A surface that mixes exposed aromatic and aliphatic side chains with charged ones poses a double problem: a binder must cover the greasy patches while accommodating the charges beside them. Here that surface belonged to an HTH MarR-type domain-containing protein from Sphingomonadales, and the binder was a 63-residue helical minibinder.

Target sequence: MMIDIEIREILEADIAFHSKFGMNFIRPEAKIMFLLKQNGPLSIKETMSFLDLSYRGFYILMRRMIEKGHVYVKADDSDGRVKRLVLAESIMDCS

Starting binder: ESKKASMKEYFKGFLPLLSKVVGMSVDEAEYLLEIFESGDGSEEAFEEIQDIIWEAILKFFAS

The predicted pose of the binder on its target:
Amino acid sequence: MMIDIEIREILEADIAFHSKFGMNFIRPEAKIMFLLKQNGPLSIKETMSFLDLSYRGFYILMRRMIEKGHVYVKADDSDGRVKRLVLAESIMDCS
Amino acid sequence: ESKKASMKEYFKGFLPLLSKVVGMSVDEAEYLLEIFESGDGSEEAFEEIQDIIWEAILKFFAS
């Protein structure tokens, strides 16, 4: 399904709203999932840079998302010190 | 002020964009607008809106 343009529009609309009113339509978790859907695996540093969260706030969020099975972390093929967030292939909200 | 009216216009523009991706029903979108209007722009109402939107997004990714 070709939804990349629509996801970009959603993210841009949320950014514009936040820029103007200081609020977001979507939770940071949803933004992470949309970013990973659009871009594929992103480094943890890259992912954090897209969010307006403290380092600690981001890591708490990321650990919660990993625990719930929304994302997982894998080492970068070219540099094992670099960790990438990857969107889980099968996401279960209610199980 | 025109701030609340402007926020409402942004929200009304956002819901169709979201619905295109996650398949939100007309009834769900109307409910979100009712929460926004009845909450008079309060943070509590907006948090409820965000939670409902999050559930819809999760269902999309789980499908």

All structures were predicted by computer, and all effects were calculated from the modelled interfaces rather than measured.

The binder's first helix lay along the target from Glu6 to Phe25, while its third helix reached target Phe25, Arg27, Met33 and Phe34. Each candidate was made from the parent, the best design so far. Mutations always name binder residues.

The first candidate combined Met7→Asn, Leu18→Met, Phe46→Pro and Phe61→Met, and ranked far lower. No reliable complex emerged. In the parent, binder Met7 and Phe46 had covered target Phe17 and Met23, so a polar amide and a helix-breaking proline plausibly disrupted that patch.

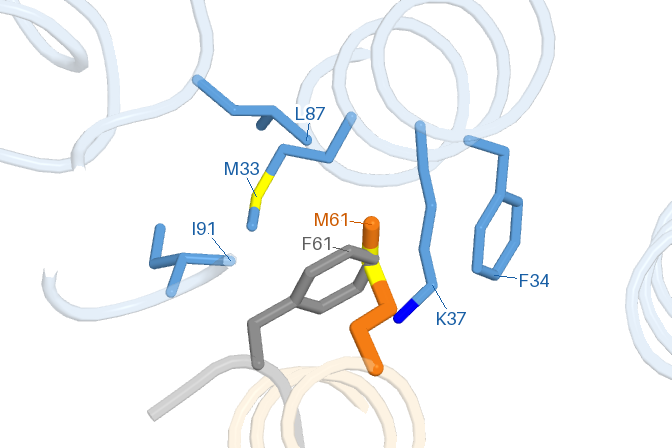
Phe61→Met, old side chain gray and new orange, with target Met33, Phe34, Lys37 and Leu87 in blue. In every panel, a dashed line is a polar contact in that particular model; the discussion ignores those that don't recur across predictions.

With Lys3→Ile, Phe11→Leu and Asp51→Glu, predicted affinity fell. The positions kept their respective target partners, Phe21, Phe25 and the salt-bridged Arg27, so the contacts did not explain the decline.

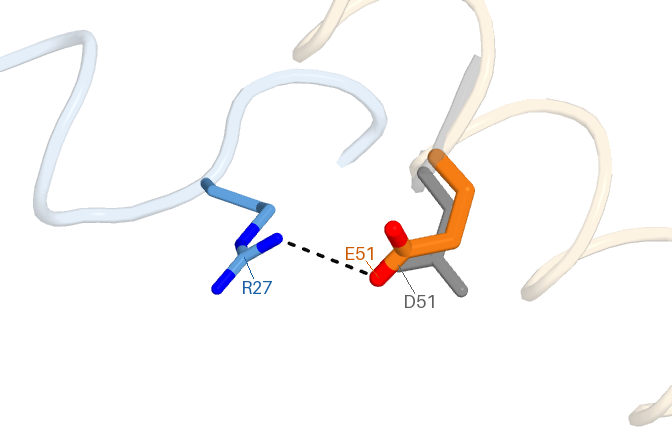
Asp51→Glu beside target Arg27.

Lys3→Tyr, Tyr10→Ile, Phe14→Asp and Lys20→Ala were expected to hurt greatly. The binder could not be placed with confidence. Its Phe14 had occupied a nonpolar patch formed by target Ile10, Ala13, Phe25 and Ile26, probably a costly place to bury a carboxylate.

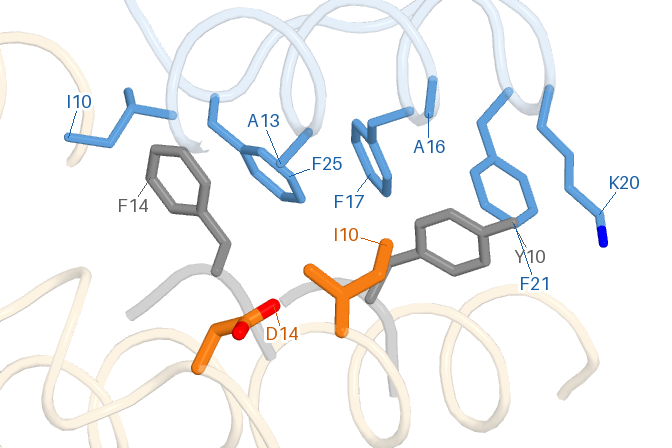
Tyr10→Ile and Phe14→Asp, laid onto the parent's pose, near target Ile10, Phe17, Phe21 and Phe25.

A candidate carrying Tyr10→Trp, Leu17→Ile and Phe46→Tyr underperformed badly in silico. The tryptophan exchanged target Lys20 for Ala16, while the tyrosine left target Phe17 and hydrogen-bonded to the backbone of target Asn24. The larger aromatics may have fitted less well despite their new contacts.

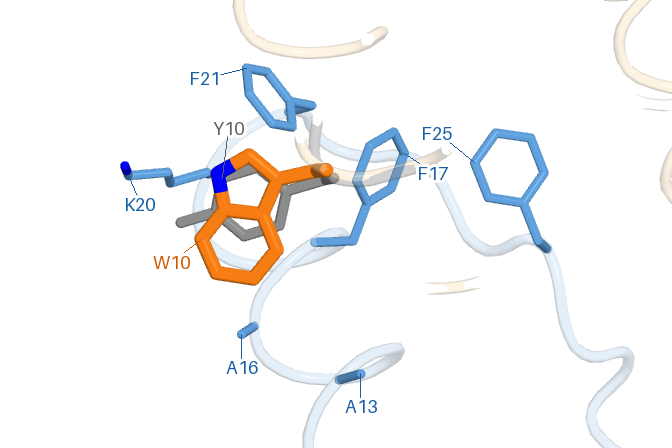
Tyr10→Trp among target Ala16, Phe17, Lys20 and Phe21.

Met7→Ile, Phe14→Val and Asp51→Trp were predicted to weaken binding. Isoleucine lost target Met23, valine retained only target Phe25, and tryptophan lay against target Arg27 without the salt bridge. Any of these losses could have contributed.

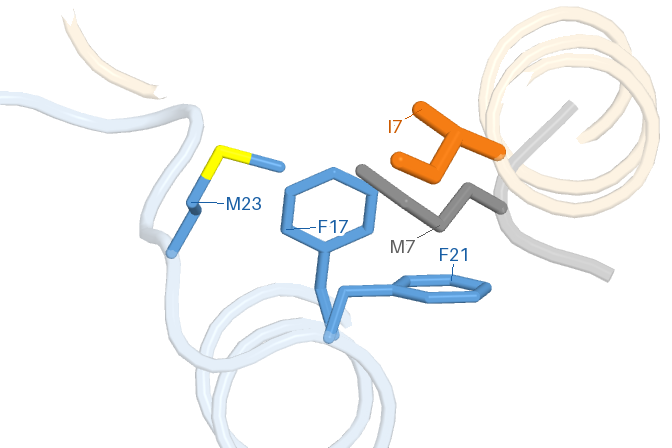
Met7→Ile with target Phe17, Phe21 and Met23.

After Ser6→Gly, Trp54→Arg and Phe60→Met, predicted affinity fell steeply. The binder's indole had spanned target Arg27, Glu29, Ala30, Met33 and His70. Arginine kept the packing against target Glu29 but brought its charge near target Arg27, probably adding repulsion to the loss of coverage.

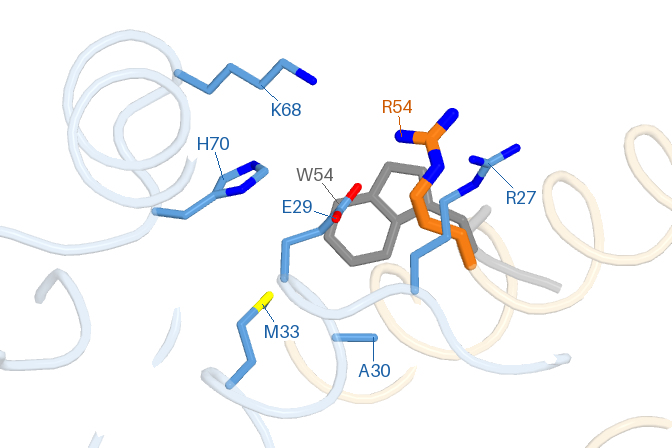
Trp54→Arg with target Arg27, Glu29, Met33 and His70.

The combination of Ser6→Lys, Phe14→Met, Gln50→Pro and Ile57→Leu ranked much lower. Methionine missed target Ile10 and Ile26, and leucine also let go of that Ile26. Proline removed the hydrogen bond to the backbone of target Asn24 and may have distorted the third helix.

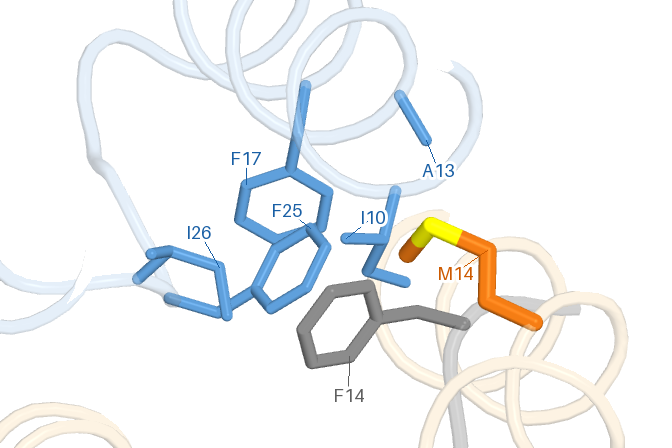
Phe14→Met near target Ile10, Ala13, Phe25 and Ile26.

Met7→Leu, Ile53→Leu and Phe60→Leu were predicted to weaken binding sharply. Binder position 7 kept its partners, position 53 settled against target Phe25, and position 60 shifted from target Ile3 to Met2. These modest changes left the large drop unexplained.

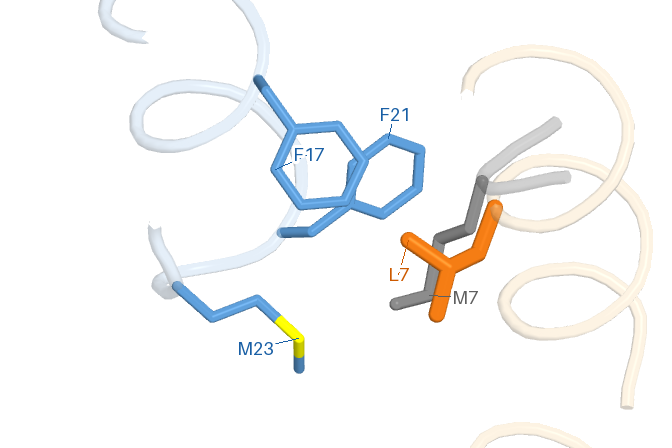
Met7→Leu beside target Phe17, Phe21 and Met23.

With Ser6→Gln, Phe11→Leu and Leu17→Lys, predicted affinity rose, and this candidate became the parent. These first-helix positions still met target Phe21, Phe25 and Glu9, respectively. Lysine plausibly suited its acidic neighbour better than leucine had, although no salt bridge appeared and no mutation was tested alone.

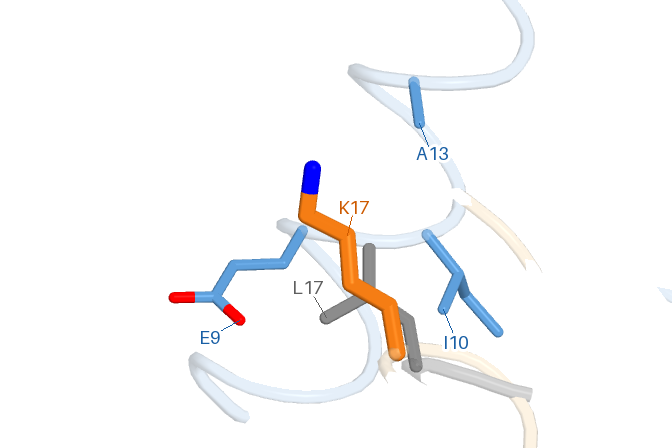
Leu17→Lys with target Glu9, Ile10 and Ala13.

Phe14→Leu, Glu43→Val, Gln50→Leu and Phe61→Val together underperformed the new parent in silico. Binder position 14 lost target Ile10 and Ile26, and position 50 traded its hydrogen bond for packing. Binder Val61 gained a backbone hydrogen bond to target Lys37 but fell short of target Phe34 and Ile91, suggesting that the ring's reach mattered.

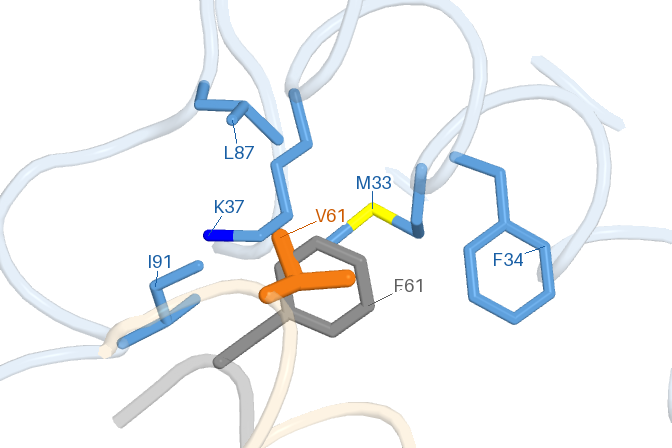
Phe61→Val among target Met33, Phe34, Lys37, Leu87 and Ile91.

Lys17→Phe, Ile53→Leu and Phe61→Met were expected to hurt substantially. The new phenylalanine added contacts with target Glu6 and Ile10 but removed the positive charge beside target Glu9. Methionine lost target Leu87 and Ile91, another possible cost.

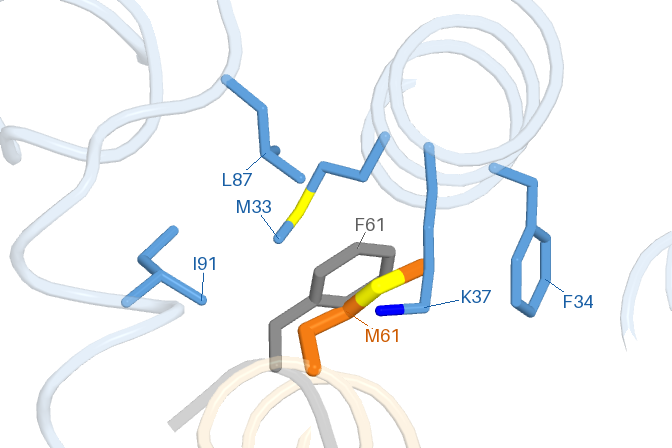
Phe61→Met near target Met33, Phe34, Leu87 and Ile91.

A candidate with Tyr10→Phe, Phe14→Glu, Leu58→His and Ala62→Asp ranked far lower. Glutamate touched only target Ala13, abandoning target Ile10, Phe25 and Ile26. Histidine hydrogen-bonded to target His70 but left target Met33, and aspartate found no lasting partner. Lost nonpolar packing probably outweighed the new bond.

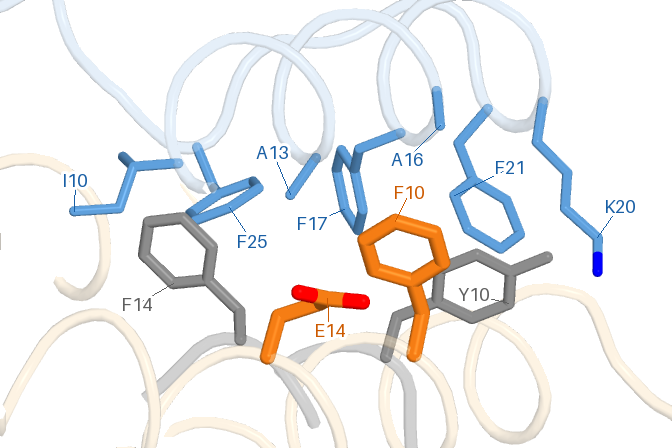
Tyr10→Phe and Phe14→Glu with target Ile10, Ala13, Phe17 and Phe25.

For Gln6→Tyr, Phe14→Leu, Ile57→Asn and Leu58→Phe, predicted affinity dropped sharply. No dependable binding arrangement was found. Binder Ile57 had rested on target Ala30 and Phe34, whose side chains seemed poor partners for asparagine's amide.

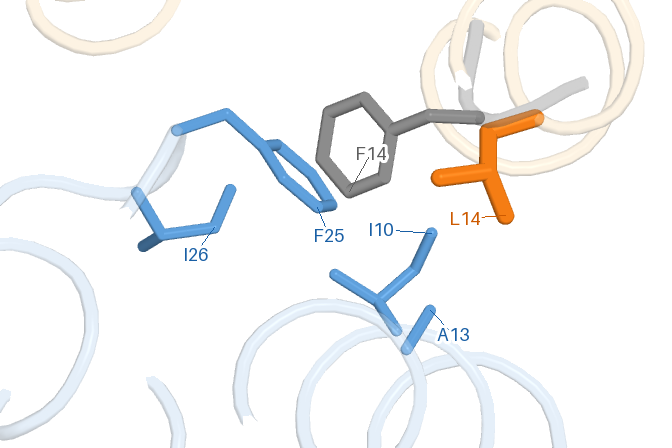
Phe14→Leu beside target Ile10, Ala13, Phe25 and Ile26.

Tyr10→Met, Val21→Arg and Phe61→Leu were expected to hurt. Arginine formed salt bridges with target Asp4 and Glu6, but methionine lost target Lys20, and leucine lost target Leu87 and Ile91. The new charge pairs apparently did not compensate for removing the rings.

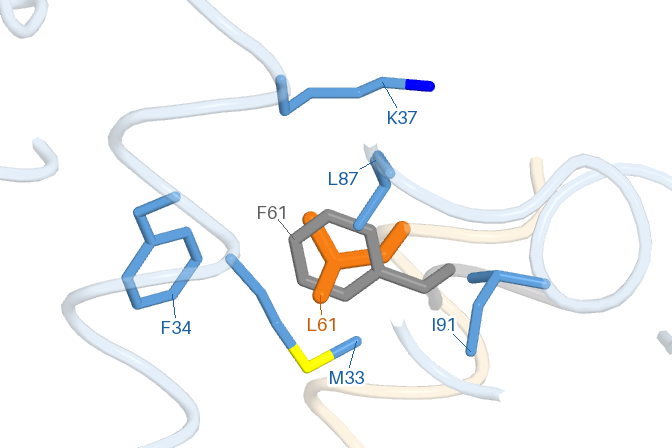
Phe61→Leu with target Phe34, Lys37, Leu87 and Ile91.

The candidate bearing Leu11→Phe, Lys17→Glu and Phe60→Tyr underperformed by a wide margin in silico. Binder position 11 stayed on target Phe25, and tyrosine added contact with target Phe34. Glutamate placed a negative charge beside target Glu9, making repulsion a likely contributor.

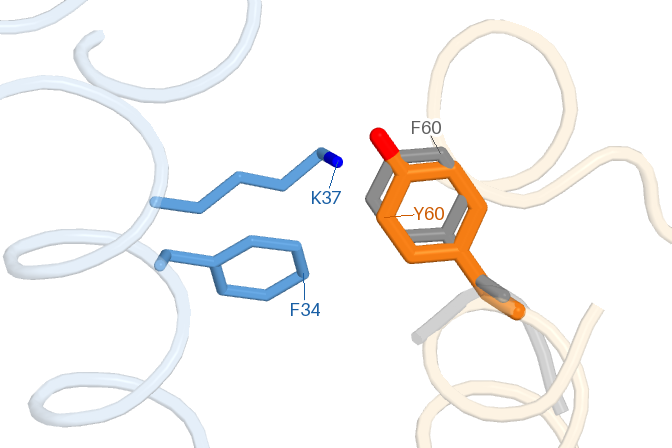
Phe60→Tyr beside target Phe34 and Lys37.

Gln50→Arg, Asp51→Glu, Leu58→Met and Lys59→Ala were predicted to strengthen binding and were carried forward. Arginine preserved the hydrogen bond to the backbone of target Asn24 while packing along target Asn24, Phe25 and Ile26. Glutamate formed a salt bridge with target Arg27, which the parent's shorter aspartate had only grazed. Methionine kept target Met33 and His70, and binder position 59 still lacked a steady partner. Packing and charge pairing may both have helped, though Asp51→Glu had also appeared in a lower-ranked candidate.

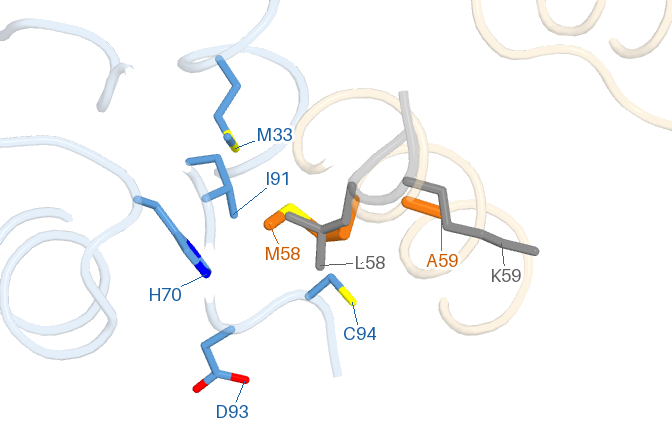
Leu58→Met and Lys59→Ala with target Met33, His70 and Asp93.

This candidate was the best overall, with a confidently predicted interface. It outranked the starting binder and carried Ser6→Gln, Phe11→Leu, Leu17→Lys, Gln50→Arg, Asp51→Glu, Leu58→Met and Lys59→Ala.

Final binder: ESKKAQMKEYLKGFLPKLSKVVGMSVDEAEYLLEIFESGDGSEEAFEEIREIIWEAIMAFFAS

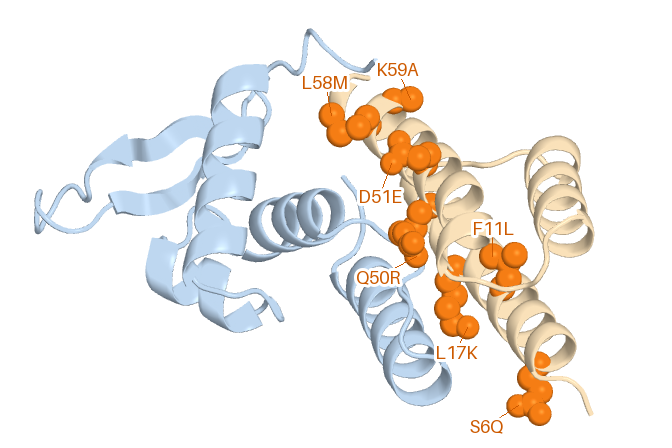
The final complex, target pale blue and binder pale orange, with side chains that differ from the start as orange spheres.

Because mutations came in groups, preferences at single positions remained inferences. The predictions favored an intact hydrophobic core: binder Met7, Tyr10 and Phe46 around target Phe17, binder Phe14 between target Ile10 and Phe25, and binder Trp54, Ile57 and Phe61 across target Ala30, Met33 and Phe34. Around that core, they favored a lysine at binder position 17 near target Glu9, a long hydrogen-bonding side chain at 50 near target Asn24, and an acid at 51 able to reach target Arg27. They disfavored replacing the binder's core aromatics, putting polar groups on the greasy patches, introducing proline into the third helix, and placing like charges beside target Glu9 or Arg27.